A binder for this site on phosphoribosylglycinamide formyltransferase faces a mixed chemical problem: exposed strands offer backbone hydrogen bonds amid nonpolar side chains, while the neighboring helices and loops carry charges. The starting design, a 64-residue minibinder, meets this surface with one strand, two helices and their connecting loops.

Target sequence: MLSLVNAARAGRIPALPAVVIANVAGAQGLHAARDLGVPTAVVEHQASANRREHDGKVLEVLREHDADLVCLAGYMRLLSPAFIAAYPGRILNIHPSLLPAFPGPDAQRQALEHGVKISGCTVHFVDEQLDHGPVVAQAAVPVKDDDDEDLLSARILEAEHRLYAEVLRRYYLGHLVVSGRRVRIQEPADE

Starting binder: MKLSKKVKKIWRKHDKETPSIDYINGKESEEDRKKIDEKYDEYVKELKKEDKIARFPIIDYNNR

In silico complex, binder last:
Amino acid sequence: MLSLVNAARAGRIPALPAVVIANVAGAQGLHAARDLGVPTAVVEHQASANRREHDGKVLEVLREHDADLVCLAGYMRLLSPAFIAAYPGRILNIHPSLLPAFPGPDAQRQALEHGVKISGCTVHFVDEQLDHGPVVAQAAVPVKDDDDEDLLSARILEAEHRLYAEVLRRYYLGHLVVSGRRVRIQEPADE
Amino acid sequence: MKLSKKVKKIWRKHDKETPSIDYINGKESEEDRKKIDEKYDEYVKELKKEDKIARFPIIDYNNR
């Protein structure tokens, strides 16, 4: 969460961080986000009877903060149809693998167990299926012979932070052109 | 989302005036952090004069 806040503060993203939403009160970085002047909210799954109710509470927070794009991280659950309909084509997620490889939880562990030599991360738009929507950008990360899950995860995480910030920059500058499942980067003519 | 020409100009000035370091990963010096904080306050003040500024929430459920 703090990496995107820092990127925006440093002028790498032409947008303001509106709110940081976490699913647990003790989530790392909530205090630091508040110290940087970013509103925070906690919406715990256990306080909701189902996904629709949980998503409804999240949508209320998003509306209160005039959100125009949704940036997901570590979100391993399906979004309800109502959530997707509220932000059509405006929900991004980052996943710690080169999708379609290693979807779902523990992607770094899956990569190590499979023995790949190259993994990475993927920023993609979110649709009704987990880790499935159109890919915006990917970054390749080497898997080293002596990696364990922590070493690989840390190397991927540094790439994630840079990739997500770059995608947000491109998004807000109007450089992303979506056609079906293809997302192309096109710089508009000078203005 | 399409940013207005005026908002882009305000943002480009801020981007240009901010130190070029790897602050995305928290590796900046305290001096550079302080400079970013001061410049950011000015930048936000100028942006808030505009009717249509871009805002992005972060939903971080990563507790791993």
């Amino acid at each position: 969460m703090l990496s995107l806040v820092n990127a925006a503060r440093a002028g790498r993203i032409p947008a303001l961080p509106a709110v940081v939403i976490a699913n647990v009160a003790g989530a790392q970085g909530l205090h630091a986000a508040r110290d940087l002047g970013v509103p925070t909210a906690v919406v715990e799954h256990q306080a909701s009877a189902n996904r629709r109710e949980h998503d409804g509470k999240v949508l209320e927070v998003l509306r209160e903060h005039d959100a125009d794009l949704v940036c997901l991280a570590g979100y391993m659950r399906l979004l309800s149809p109502a959530f997707i309909a509220a932000y059509p084509g405006r929900i991004l997620n980052i996943h710690p693998s080169l999708l379609p490889a290693f979807p779902g939880p523990d992607a770094q562990r899956q990569a190590l167990e499979h023995g790949v030599k190259i993994s990475g991360c993927t920023v993609h738009f979110v649709d009704e299926q987990l880790d499935h929507g159109p890919v915006v950008a990917q970054a390749a990360v080497p898997v080293k012979d002596d990696d364990d899950e922590d070493l690989l995860s840390a190397r991927i995480l540094e790439a994630e932070h840079r990739l997500y910030a770059e995608v947000l920059r491109r998004y807000y500058l109007g450089h992303l052109v979506v056609s079906g499942r293809r997302v192309r980067i096109q710089e508009p003519a000078d203005e | 989302m399409k940013l207005s020409k005026k908002v882009k100009k305000i943002w480009r000035k801020h981007d240009k005036e901010t130190p070029s370091i790897d602050y995305i990963n928290g590796k900046e010096s305290e001096e550079d952090r302080k400079k970013i904080d001061e410049k950011y306050d000015e930048y936000v003040k100028e942006l808030k004069k505009e009717d249509k500024i871009a805002r992005f929430p972060i939903i971080d459920y990563n507790n791993r």

All structures and outcomes here are computed predictions, and no binding has been measured. Each trial makes one or more swaps in the running best, which at first is the starting binder.

## Trial 1: Y40->R

Binder Y40, in the second helix, rests against target R9 and L16. With arginine there, the design scores far below the start. It cannot be placed reliably on the target, so the cause is uncertain, though a positive charge near target R9 may be repelled.

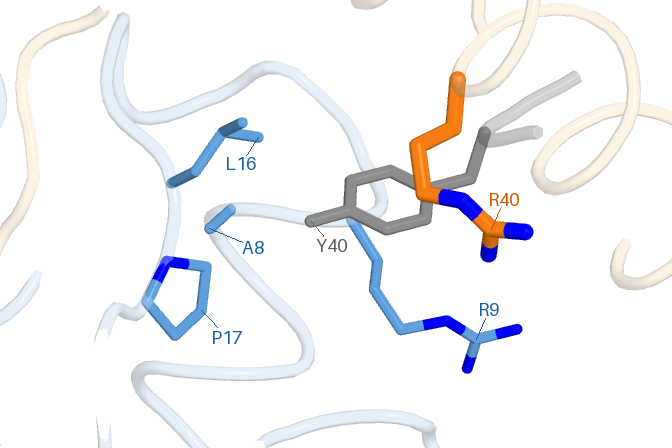
Y40->R near target R9 and L16, with the old side chain gray, the new one orange and target residues blue. Dashes in these pictures mark polar contacts in a single prediction; the description keeps to bonds found in a majority of the models.

## Trial 2: W11->L

In the first helix, binder W11 lies against target P14 and L173 and hydrogen-bonds to the G11 backbone. Leucine is far inferior by the score. Again no trustworthy arrangement emerges; leucine offers neither the broad ring nor its hydrogen-bond donor, and either could matter.

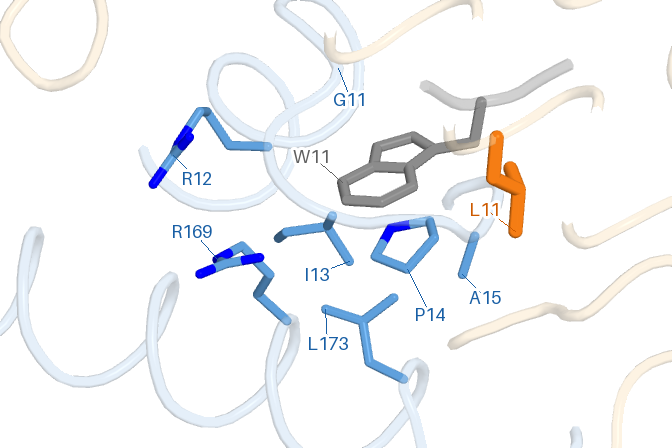
W11->L near target G11, P14 and L173.

## Trial 3: P19->S + P57->F

Binder P19, in a loop, grazes target R12, while binder P57, in the strand, contacts target L62, A67, L69 and V70 and pairs with the C71 backbone. The pair scores far above the start and becomes the running best.

Binder S19 still only grazes its neighbor, although binder D15 and T18 gain hydrogen bonds. Binder F57 newly reaches target A18, V19, H65 and Y87 and adds a backbone bond to L69. Phenylalanine supplies a large nonpolar ring and the backbone NH that proline lacks, a plausible explanation, but neither swap is tested alone.

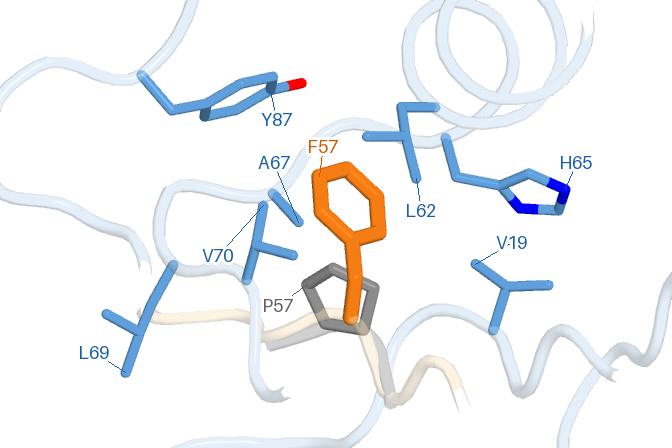
P57->F among target V19, L62, H65 and Y87.

## Trial 4: L3->A + Y61->I

Binder L3 touches target P14 and Y172. Just beyond the strand, binder Y61 meets target I21, A22, N23 and Y75 and hydrogen-bonds to H54. This variant scores far below the running best. Binder A3 keeps target P14 and bonds to the Y172 backbone, while binder I61 touches target N23, G74 and Y75 but loses H54. Either smaller side chain could be responsible.

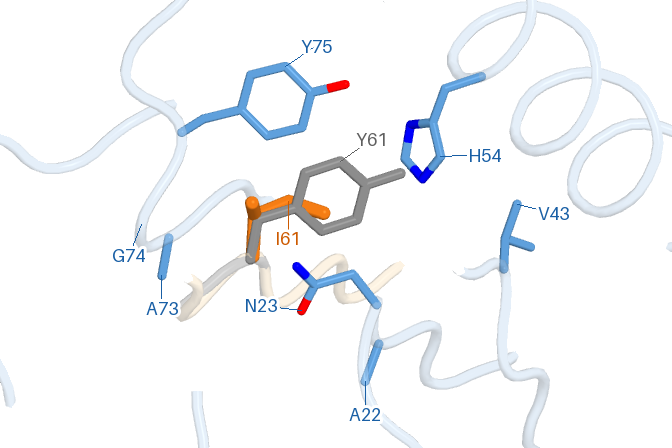
Y61->I near target N23, H54 and Y75.

## Trial 5: D15->S

Binder D15, in the first helix, touches target G11 and forms a salt bridge with R12. Serine is superior by the score and is carried forward. The salt bridge gives way to a hydrogen bond with the target G11 backbone, and the backbones of binder S19 and I21 now bond to target R12. The small hydroxyl may suit this loop while freeing the arginine for other partners.

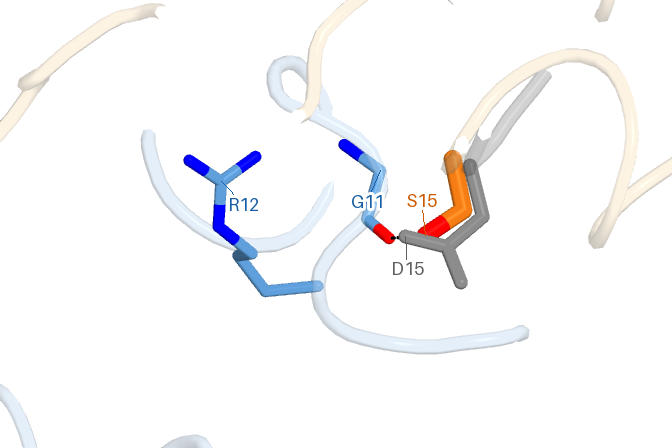
D15->S beside target G11 and R12.

## Trial 6: I24->Y

Binder loop residue I24 sits against target H161 and R162. Tyrosine scores about level with the running best and is not kept. Its ring only brushes target R12 and H161, and binder S19 loses a hydrogen bond, suggesting some tolerance in this loop.

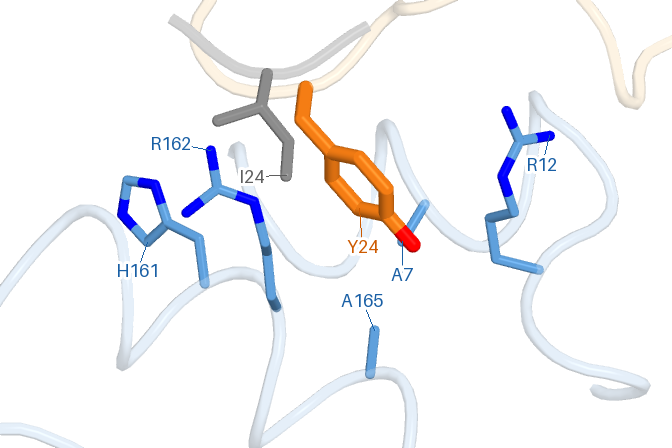
I24->Y near target R12, H161 and R162.

## Trial 7: N25->L + N62->R

Both binder asparagines lie in loops and make marginal contact, N25 with target E158 and H161, and N62 with target A73 and G74. The score is essentially unchanged, and the running best stands. Both new side chains engage those neighbors more fully, and binder R62 forms a salt bridge with target E160. The added contacts do not explain the flat result.

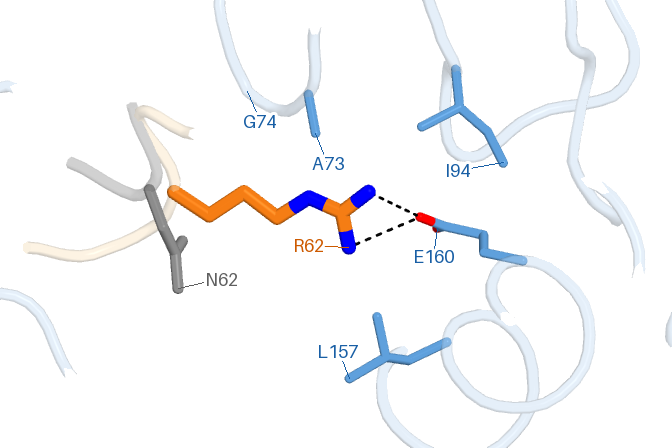
N62->R near target A73, G74 and E160.

## Trial 8: F56->S

Binder F56, in the strand, fills a nonpolar pocket whose lining includes target L4, I13, L16, L168 and Y172. Serine scores far below the running best. Only the backbone bonds to target L16 and A18 survive, so the small polar side chain probably leaves the pocket unfilled.

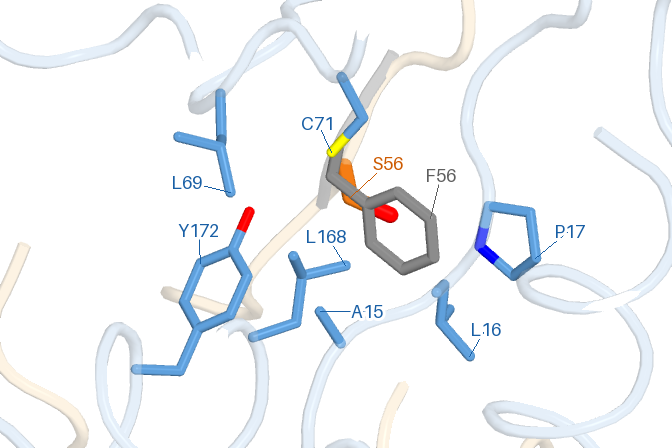
F56->S among target L16, L168 and Y172.

## Trial 9: Y23->E + F56->L

Binder loop residue Y23 lies across target N6, A7, A10 and R12, and binder F56 occupies the nonpolar pocket. By the score, the combination is inferior. Binder E23 keeps its neighbors and adds a salt bridge to target R12, but the side chain of binder L56 reaches only target L4 and L168. Poorer pocket filling is a likely cause, though this trial cannot separate the swaps.

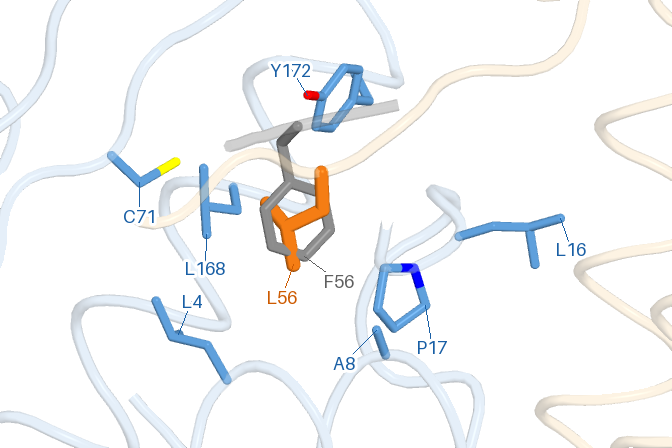
F56->L among target L4, L168 and Y172.

## Trial 10: D37->Y + Y61->N

Binder D37, in the second helix, forms a salt bridge with target R9, while binder Y61 contacts target A22, N23, H45, H54 and Y75. Together the swaps score below the running best. Binder Y37 hardly reaches target R9, and binder N61 hydrogen-bonds to target N23 but loses both histidines. The missing charge pair, the missing ring or both may account for the drop.

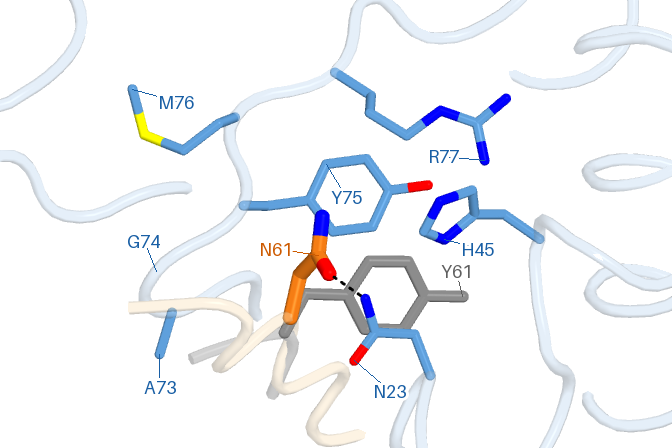
Y61->N near target N23, H45 and Y75.

## Trial 11: K5->S

Binder K5, in the first helix, touches target E191. Serine scores about the same and is set aside. It makes no lasting target contact, which suggests that this interaction with the target's chain end contributes little.

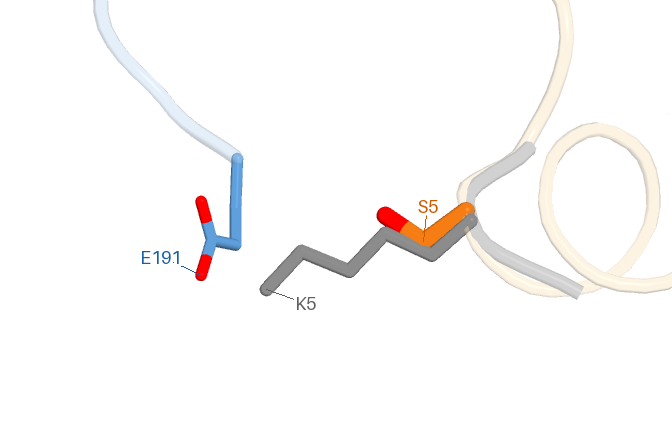
K5->S beside target E191.

## Trial 12: F56->L

Leucine now replaces binder F56 in the nonpolar pocket with no accompanying swap. The result scores below the running best. The backbone bonds to target L16 and A18 remain, but side-chain contact shrinks to target L168. Leucine appears too small, and could by itself explain trial 9.

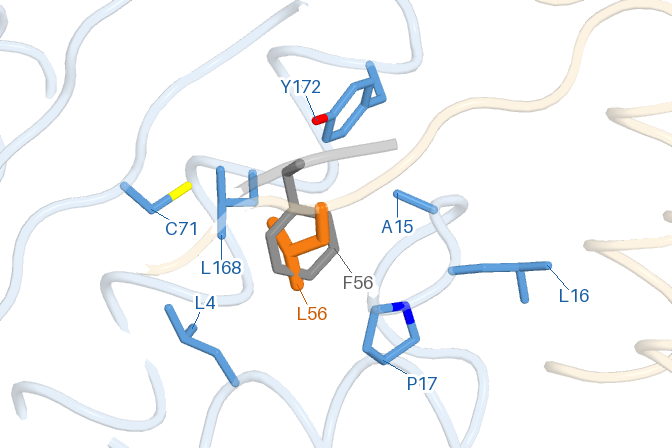
F56->L near target L16, C71 and L168.

## Trial 13: Y23->S

The ring of binder Y23 covers target N6, A7, A10 and R12. Serine scores above the running best and is carried forward. Binder S23 makes just a backbone hydrogen bond to target N6, but binder S19 now pairs with the target A10 backbone, and binder D22 gains a salt bridge to target R162. Removing the ring may let the loop settle more favorably.

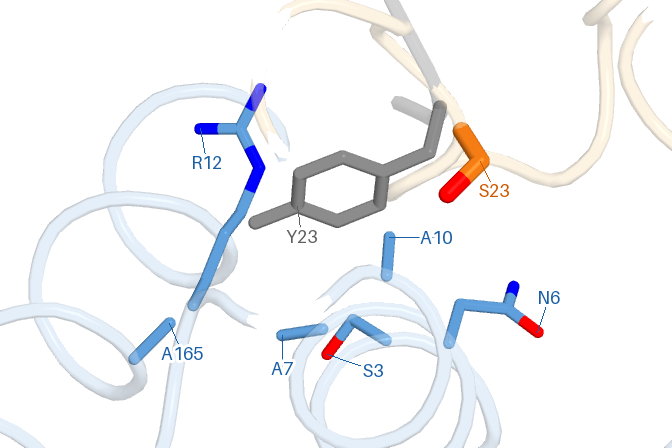
Y23->S near target N6, A7, A10 and R12.

## Trial 14: R12->L

The binder's own R12, in its first helix, makes glancing contact with target E191. Leucine leaves the score about where it was and is not adopted. It finds no consistent target partner, so the position seems peripheral.

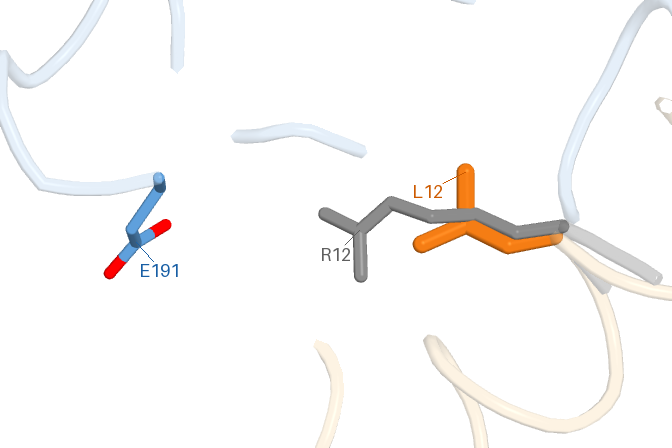
Binder R12->L beside target E191.

## Trial 15: H14->N

From the first helix, binder H14 hydrogen-bonds to the backbone of target R9. The asparagine variant is far inferior by the score. Binder N14 merely skims target G11, and binder T18 and S19 lose hydrogen bonds as well. Asparagine is probably too short to make a bond that helps position the following loop.

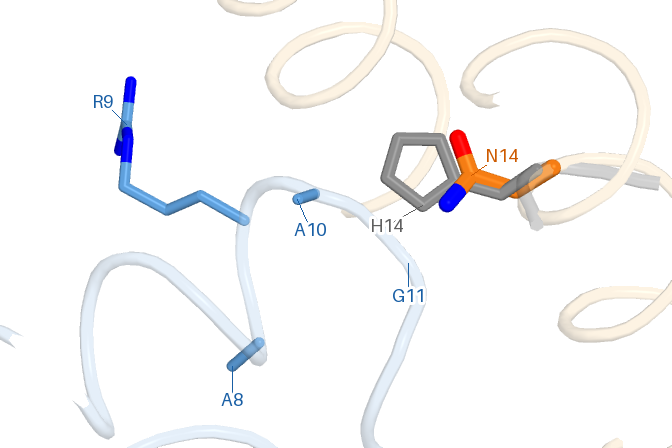
H14->N near target R9, A10 and G11.

## Trial 16: I24->V + L47->Y

Binder I24 now touches target S3, A7, H161 and R162, and binder L47, in the second helix, leans on target L16. This pair scores below the running best. Binder V24 exchanges target R162 for R12 and loses a backbone bond to N6, while binder Y47 leaves target L16 and hydrogen-bonds to the P14 backbone. Lost nonpolar contact at either position may be the cause.

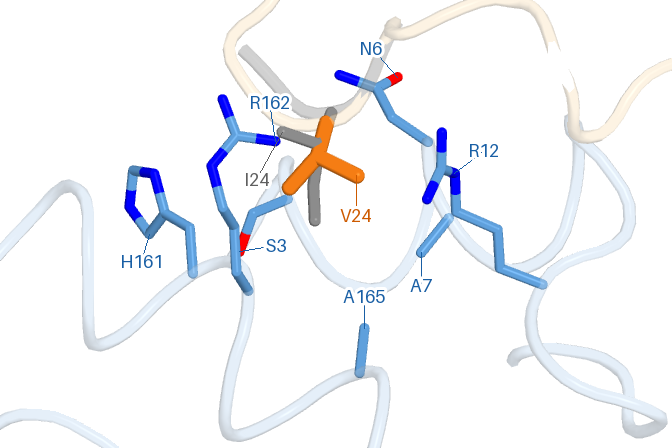
I24->V among target S3, A7, H161 and R162.

## Trial 17: F56->I

Binder F56 spans the pocket from target L4 to Y172. Isoleucine is inferior by the score. It preserves the backbone bonds, but its side chain meets only target Y172. Like leucine, it seems to replace the ring only partly, at a smaller cost than polar serine.

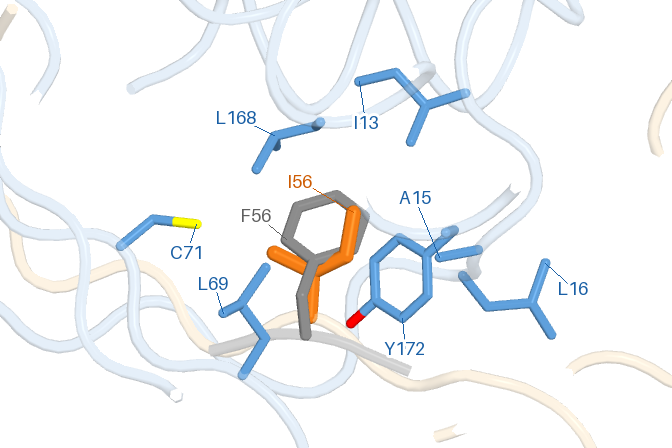
F56->I among target I13, L16, L168 and Y172.

## What the predictions favor

The overall best carries D15->S + P19->S + Y23->S + P57->F. It scores far above the start, and its interface is predicted with confidence.

Final binder: MKLSKKVKKIWRKHSKETSSIDSINGKESEEDRKKIDEKYDEYVKELKKEDKIARFFIIDYNNR

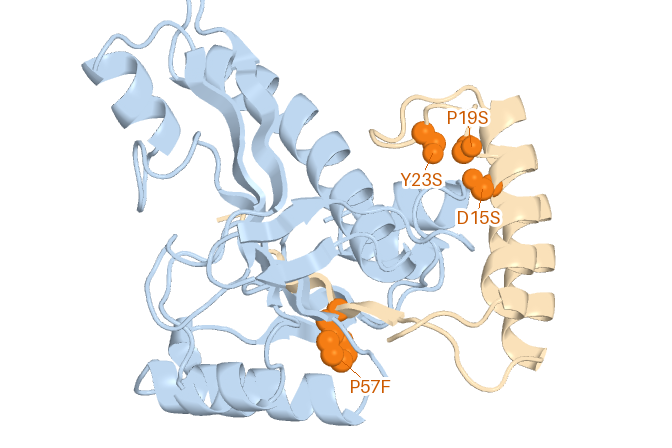
The final complex, with the target pale blue, the binder pale orange and side chains that differ from the start as orange spheres.

The predictions favor a binder strand, residues 55 to 60, that pairs with the target backbone and presents large nonpolar side chains. The clearest preference is for phenylalanine at binder position 56. Binder F57 and Y61 also appear favored, as do L47 and the charged D37, although their evidence comes only from paired swaps.

Around target residues 9 to 16, the predictions favor binder W11, H14 and Y40, whose rings provide hydrogen bonds or broad contact, together with small serines at binder positions 15 and 23. The swaps tried at binder positions 5, 12, 25 and 62 offer no evident gain. The changes to avoid in the binder are smaller side chains at 11, 14 and 56, especially a polar one at 56, and arginine at 40.